Client: Which surface of the target does the binder cover?

Consultant: The target is S-adenosylmethionine decarboxylase from Bacteroidota, and the binder lies across a strand near its N-terminus, a helix near its C-terminus and the stretch that follows. Aromatic side chains sit there among charged ones. All structures and effects discussed here come from computer prediction and may not match real binding.

Client: The target sequence is: MEETKIYNFRFWIKLKDEKEISPLLEKMLREAGYGIVGFVEHHFQPQGYTCTWLLSESHCALHTFPEEGRSYVELSGCSEEKSQHFIDATFKLWKDYIRLHDQSKC

The starting design, a 64-residue minibinder, is: QLSEERQEVYDMGAALINFLRREGKISPEEYAEYKRALQELFYDGDATEEEIEEFMDELYELLQ

The predicted pose of the binder on its target:
């Protein structure tokens, strides 16, 4: 029996504007070979944004925290190859902005 | 035990090590060492959050 493996990636980026982030994430998902079958979004008051791309095999999500000057990205997928391709693209594009964990301020 | 949070960090570390090798920022020998260190950190002992953060910070510095 083959088992489905889920590959999970979550990271912060020091960018807060969804208009600059969301289109690039979508482009990177498509270039990695994910099929996007749905999209939902919500703008919070007084600020903040969340969206989710429903993928053929899982999801990608973006959450912005403008008051903190950063955003959180989540990707879950069944393909190691597609997820690695997506992650490579994010490292290339946002290497100066990526924070791999939240708690390293000491 | 490997919590969901730690599994996520493990996956990210593995992906980062792969990327660094693919970009030529680490040698094949360093790649093998980092992969081994990642496995040992998460599976062979009771690594503290500080130890994990230090390892990931090292990888992040190589990304720069």
């Amino acid at each position: 029996m083959e088992e489905t493996k889920i590959y999970n990636f979550r990271f912060w980026i020091k960018l807060k504007d969804e208009k600059e982030i969301s289109p690039l994430l979508e482009k990177m998902l498509r270039e990695a070979g994910y099929g996007i079958v749905g999209f939902v979004e919500h703008h919070f008051q007084p600020q903040g944004y969340t969206c989710t791309w429903l993928l053929s095999e899982s999801h990608c999500a973006l959450h912005t925290f403008p008051e903190e000057g950063r955003s959180y990205v989540e990707l879950s997928g069944c393909s190691e190859e597609k997820s690695q391709h997506f992650i490579d693209a994010t490292f290339k594009l946002w290497k100066d902005y990526i924070r791999l964990h939240d708690q390293s301020k000491c | 035990q490997l919590s969901e949070e730690r599994q996520e960090v493990y996956d990210m570390g593995a992906a980062l090590i792969n990327f660094l090798r693919r970009e030529g920022k680490i040698s094949p020998e360093e790649y093998a060492e980092y992969k081994r260190a990642l496995q040992e950190l998460f599976y062979d002992g009771d690594a503290t959050e500080e130890e994990i953060e230090e390892f990931m910070d090292e990888l992040y510095e190589l990304l720069q």

How do they fit together?

Consultant: The binder uses its first and third helices. Its M12, A15, L16, F19 and L63 cover a hydrophobic patch around target F9, F11 and F91. At the margins, binder E8, R22 and E23 form salt bridges with target R10, D88 and K92, respectively.

Client: What does A15T do in the first helix?

Consultant: It scores below the starting design. Binder A15 rests against target F9, and its backbone hydrogen-bonds to target Q84. With threonine, the model cannot place the binder reliably. Branching close to the backbone may be awkward here, and threonine also favors helices less than alanine does.

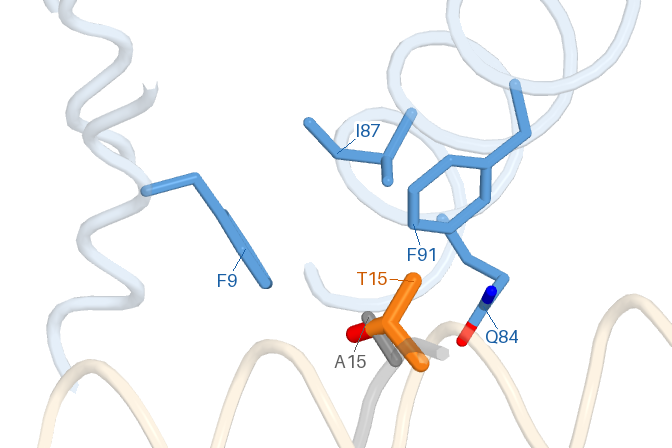
Binder replacement A15T near target F9, Q84, I87 and F91, with the old side chain gray, the new one orange and target residues blue. The close-ups each come from a single predicted structure, whose polar contacts are dashed; the description keeps to bonds found in a majority of the models.

Client: And E53Q, in the third helix?

Consultant: It is predicted to be harmless, with no gain either. Glutamate and glutamine both lean on target H101, so the negative charge seems dispensable.

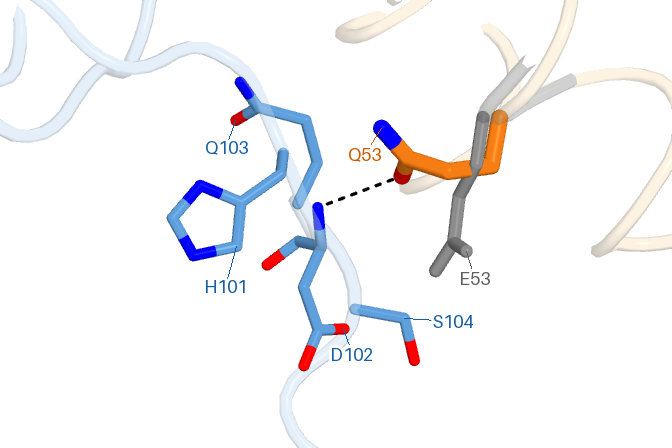
Binder E53Q beside target H101, D102, Q103 and S104.

Client: What about shortening binder E8 with E8D?

Consultant: The predicted effect is neutral. Aspartate keeps both the contact and the salt bridge with target R10, whose flexible side chain can probably accommodate the shorter acid. Elsewhere, binder N18 loses its hydrogen bond to target Q84, while binder K25 no longer sits near the like charge of target K95.

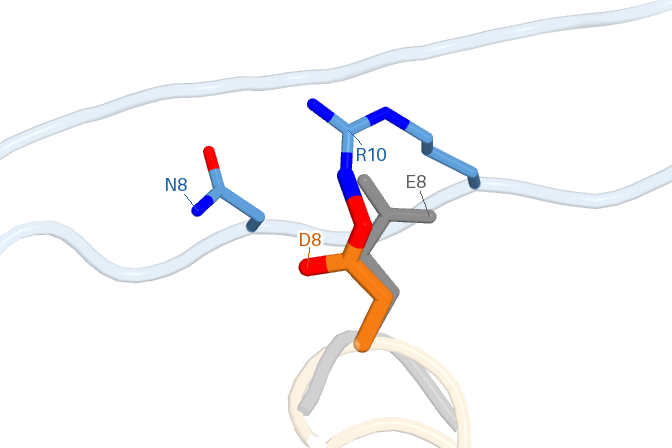
Binder E8D with target N8 and R10.

Client: How does E53A fare?

Consultant: It scores level with the starting design. The glutamate's contact with target H101 gives way to a backbone hydrogen bond, and binder Y60 gains a hydrogen bond to the backbone of target K95. A long side chain appears unnecessary at binder position 53.

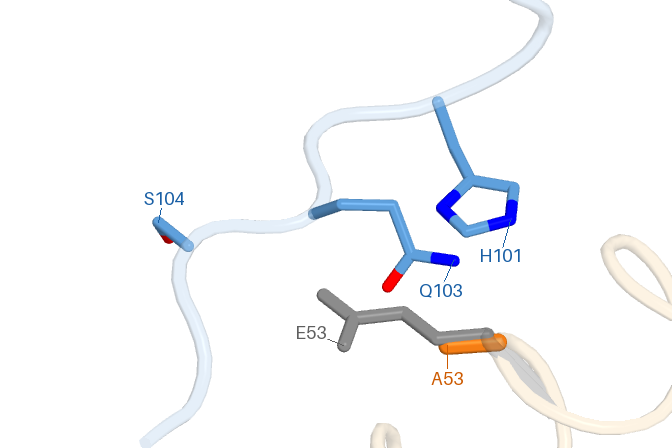
Binder E53A near target H101, Q103 and S104.

Client: What happens with N18H?

Consultant: It is expected to reduce affinity. Binder N18 touches target Q84 and hydrogen-bonds to it, whereas the histidine variant has no dependable placement. The E8D variant loses that bond without penalty, so the ring's bulk or shape is a likelier cause than the missing bond.

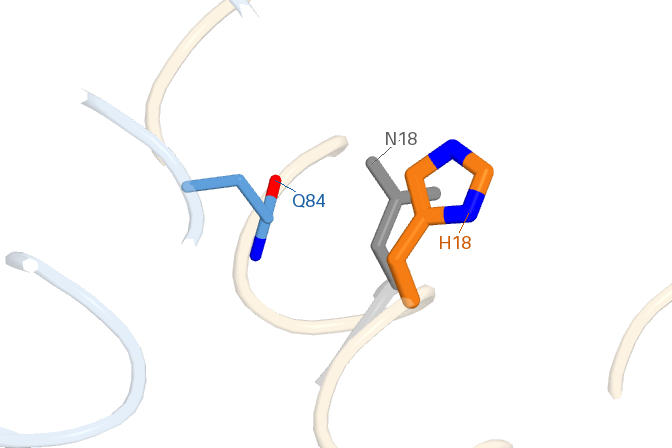
Binder N18H next to target Q84.

Client: And the charge reversal E5K, near the binder's N-terminus?

Consultant: It scores above the starting design and becomes the current lead. Neither side chain makes a lasting contact with the target, and binder Q64 loses its hydrogen bond to the backbone of target K95. The contacts do not explain the gain.

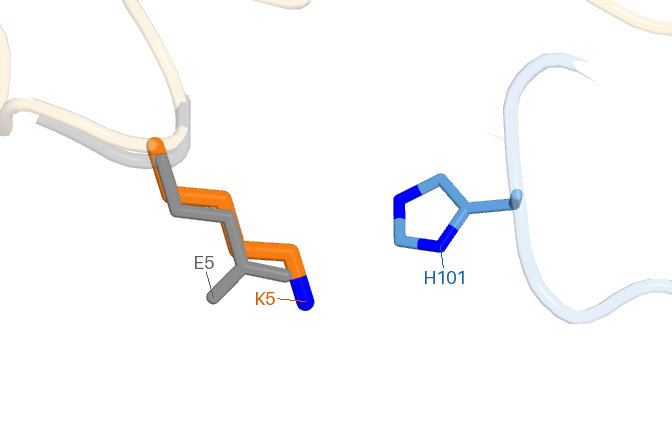
Binder E5K with target H101.

Client: With K5 in place, what does E8F do?

Consultant: Its predicted effect is negative. Binder E8 lies along target R10 and pairs with its charge. Phenylalanine cannot make that salt bridge and offers no polar group in exchange, which may be why the modelled complex becomes uncertain.

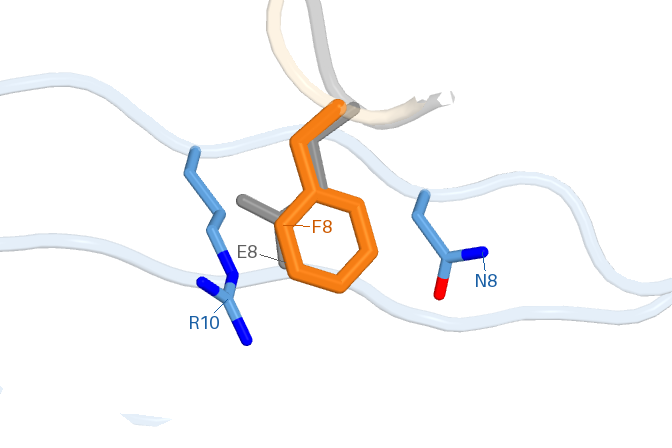
Binder E8F with target N8 and R10.

Client: What about A15K, E50A and E61D together?

Consultant: The combination is predicted to be helpful, and all three replacements enter the current lead. Binder A15 touches target F9 and I87, with a backbone hydrogen bond to Q84. Lysine reaches target F9, I87 and F91 and hydrogen-bonds to the backbone of target N8. Unlike threonine, it is unbranched, and its long hydrocarbon stem can lie along a hydrophobic surface.

Binder position 50 has no stable contact before or after. Position 61 goes from having none to forming a salt bridge with target R99, as binder D57 now does too. The binder also shifts: its E8 lets go of target R10, and its D11 loses a hydrogen bond to the backbone of target N8. No single replacement can take the credit.

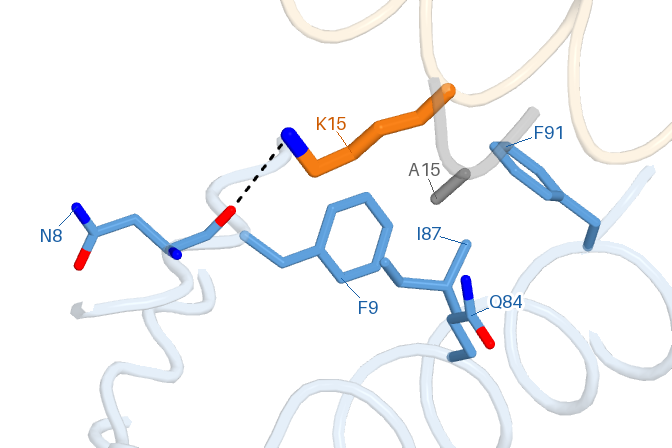
Binder A15K among target N8, F9, Q84, I87 and F91.

Client: Does E49D, in the third helix, change anything?

Consultant: It scores about the same as the current lead and is not kept. Binder E49 has no consistent partner, while aspartate touches target C106 and hydrogen-bonds to its backbone. That residue ends the chain and may be too mobile to offer much.

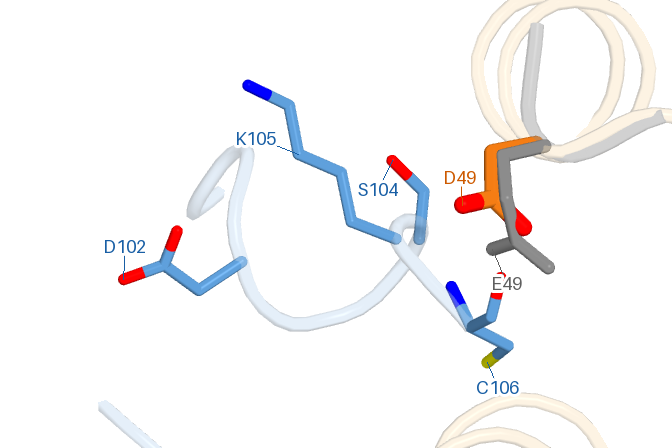
Binder E49D near target D102, S104, K105 and C106.

Client: How do E8K, E53I and L63I do as a set?

Consultant: They score far below the current lead. Binder E8 only grazes target R10, W12 and Y72, and lysine is similarly loose near target R10, Q103 and C106. Binder position 53 trades a faint contact with target K105 for one with H101, while position 63 stays against target F91 and K95. Binder K5 gains a contact with target S104, but binder K15 loses target F91. That loss, or repulsion between the new lysine and target R10, could contribute, though the replacements cannot be separated here.

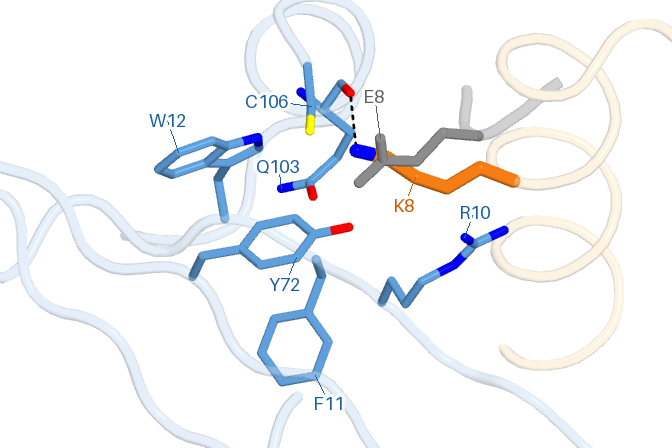
Binder E8K with target R10, F11, W12, Y72, Q103 and C106.

Client: And K15T, F19Y and M56Q?

Consultant: This variant is expected to reduce affinity sharply. In the current lead, binder K15 spans target F9, I87 and F91 and bonds to the backbone of N8. Binder F19 lies against target D88, F91 and K92, and binder M56 against target L100. The variant has no trustworthy placement. All three replacements put polar groups near hydrophobic contacts, and threonine at 15 also scores poorly in the starting design, but any of them could contribute.

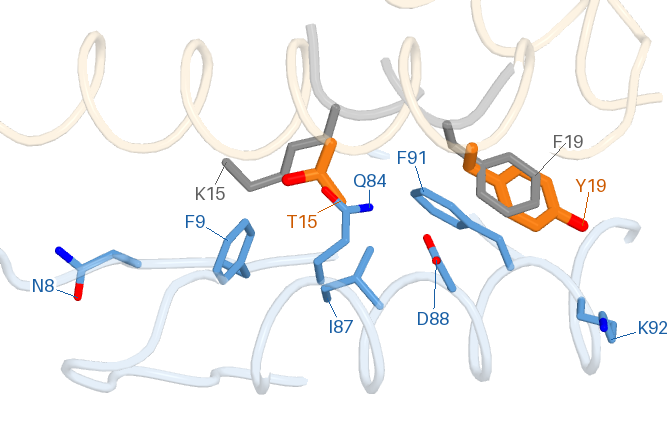
Binder K15T and F19Y with target N8, F9, Q84, I87, D88, F91 and K92.

Client: What does E8Y do?

Consultant: The predicted effect is positive, and Y8 joins the current lead. Where glutamate only brushes the target, tyrosine settles against target R10, F11, W12 and L100 and hydrogen-bonds to the backbone of W12. Binder K15 loses its bond to target N8, apparently an affordable cost.

The hydroxyl could explain why tyrosine differs from phenylalanine here. However, E8F removes a working salt bridge, while E8Y comes after the binder's shift has already broken it, so the comparison is imperfect.

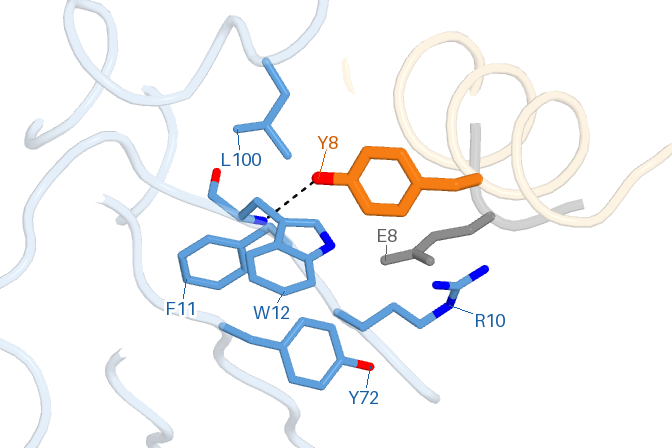
Binder E8Y with target R10, F11, W12, Y72 and L100.

Client: What about Y8E with E23Q and L63M?

Consultant: Together they are predicted to be very harmful, and the model finds no convincing arrangement. The variant removes the ring that binder Y8 sets against the target strand, along with its hydrogen bond to W12. It also neutralizes binder E23, which pairs with target K92 despite lying near the like charge of D88, and reshapes binder L63 beside target F91 and K95. Undoing E8Y plausibly costs something, but each replacement's share is unknown.

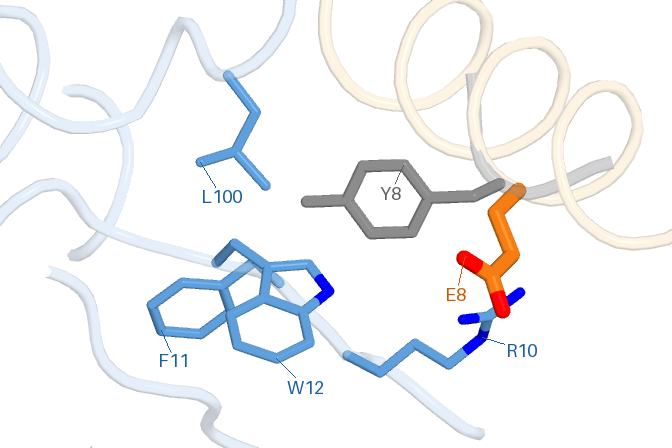
Binder Y8E, with the variant laid onto the earlier design's pose, near target R10, F11, W12 and L100.

Client: How does R22T fare?

Consultant: It scores far below the current lead. Binder R22 lies against target Q84 and forms a salt bridge with D88, which threonine scarcely reaches. Binder E23 is no longer close to that acid, but the relief does not compensate. A long, positive side chain seems important here.

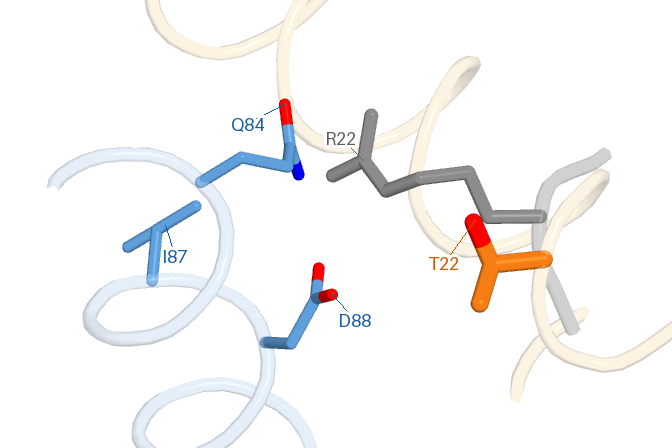
Binder R22T with target Q84, I87 and D88.

Client: And F19I?

Consultant: The predicted effect is strongly negative. Binder F19 fits against target D88, F91 and K92, and with isoleucine the binder's position becomes unreliable. Hydrophobicity alone seems insufficient, perhaps because a shorter, branched side chain cannot cover the same surface as a flat ring.

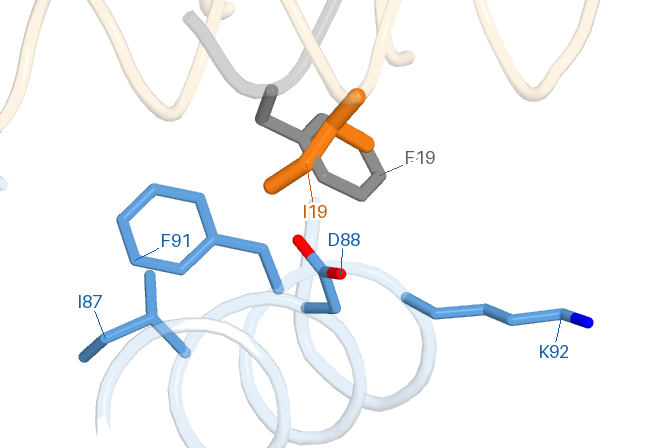
Binder F19I with target I87, D88, F91 and K92.

Client: What happens with L16Y?

Consultant: It is expected to reduce affinity greatly. Tyrosine keeps leucine's contact with target F91 and adds L100, while binder V9 and M56 gain contacts with target H101. However, binder Y8 loses target F11 and W12, and its hydrogen bond moves from the backbone of W12 to that of R10. The larger residue may be pushing Y8 out of place.

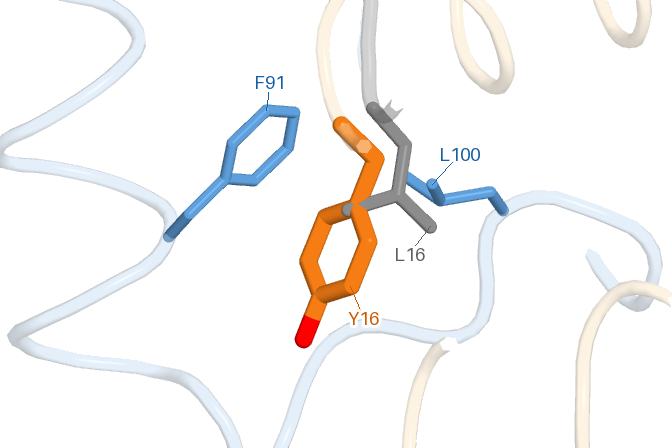
Binder L16Y with target F91 and L100.

Client: And L63I on its own?

Consultant: It scores above the current lead and is kept. Both side chains touch target F91 and K95, so the contact changes lie elsewhere. Binder Y60 gains a contact with target F91 and a hydrogen bond to D102, and binder D57 bonds to target Q103. Binder Y8, M12 and E53 lose target L100, I98 and H101, respectively. Isoleucine's shape may let the third helix sit differently. This also casts suspicion on E8K or E53I in the earlier set containing L63I, although the background differs.

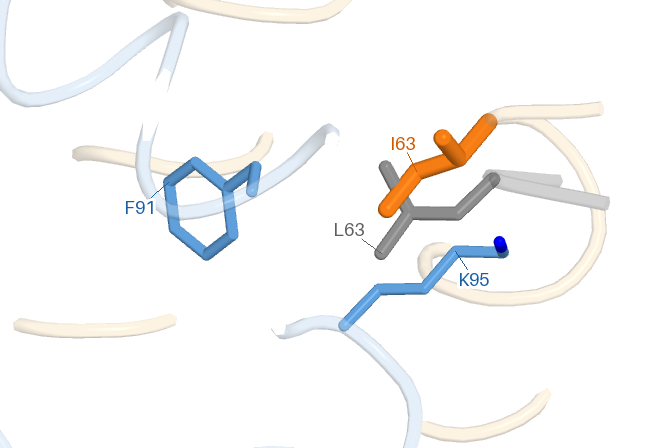
Binder L63I with target F91 and K95.

Client: Which design comes out best overall?

Consultant: That one, carrying E5K, E8Y, A15K, E50A, E61D and L63I. It scores far above the starting design, and its interface is predicted with confidence.

Its sequence is: QLSEKRQYVYDMGAKLINFLRREGKISPEEYAEYKRALQELFYDGDATEAEIEEFMDELYDLIQ

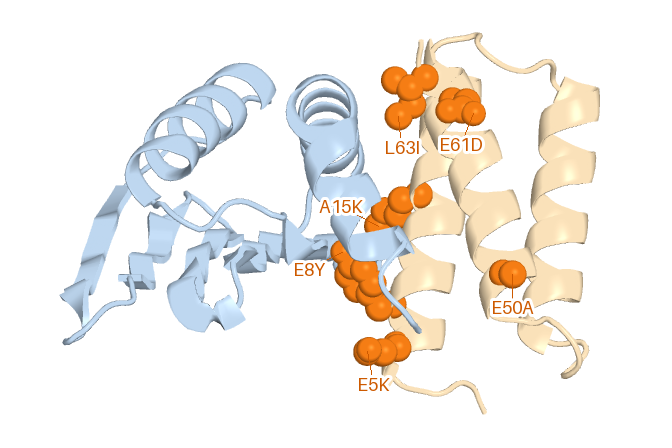
The whole final complex, with the target pale blue, the binder pale orange and side chains that differ from the start as orange spheres.

Client: So what does this target want from a binder?

Consultant: The predictions favor a close hydrophobic fit around target F91, supplied by binder M12, the stem of K15, L16, F19, Y60 and I63. Among the residues tried, that means phenylalanine at 19, leucine at 16 and isoleucine at 63. They also favor tyrosine at binder position 8, against target F11 and W12 and bonded to the strand's backbone.

Around that core, they favor complementary charges, most clearly binder R22 opposite target D88. Binder D11 pairs with target R10, binder E23 with target K92, and binder D57 and D61 with target R99, though none of these is tested alone. Binder K5 is favored too, and in the final model it reaches the backbone of target K105. Binder positions 49 and 53 tolerate the single replacements tried.

The predictions argue against threonine at binder position 15 or 22, tyrosine at 16, histidine at 18 and isoleucine at 19, and against adding contacts that dislodge binder Y8 from the target strand.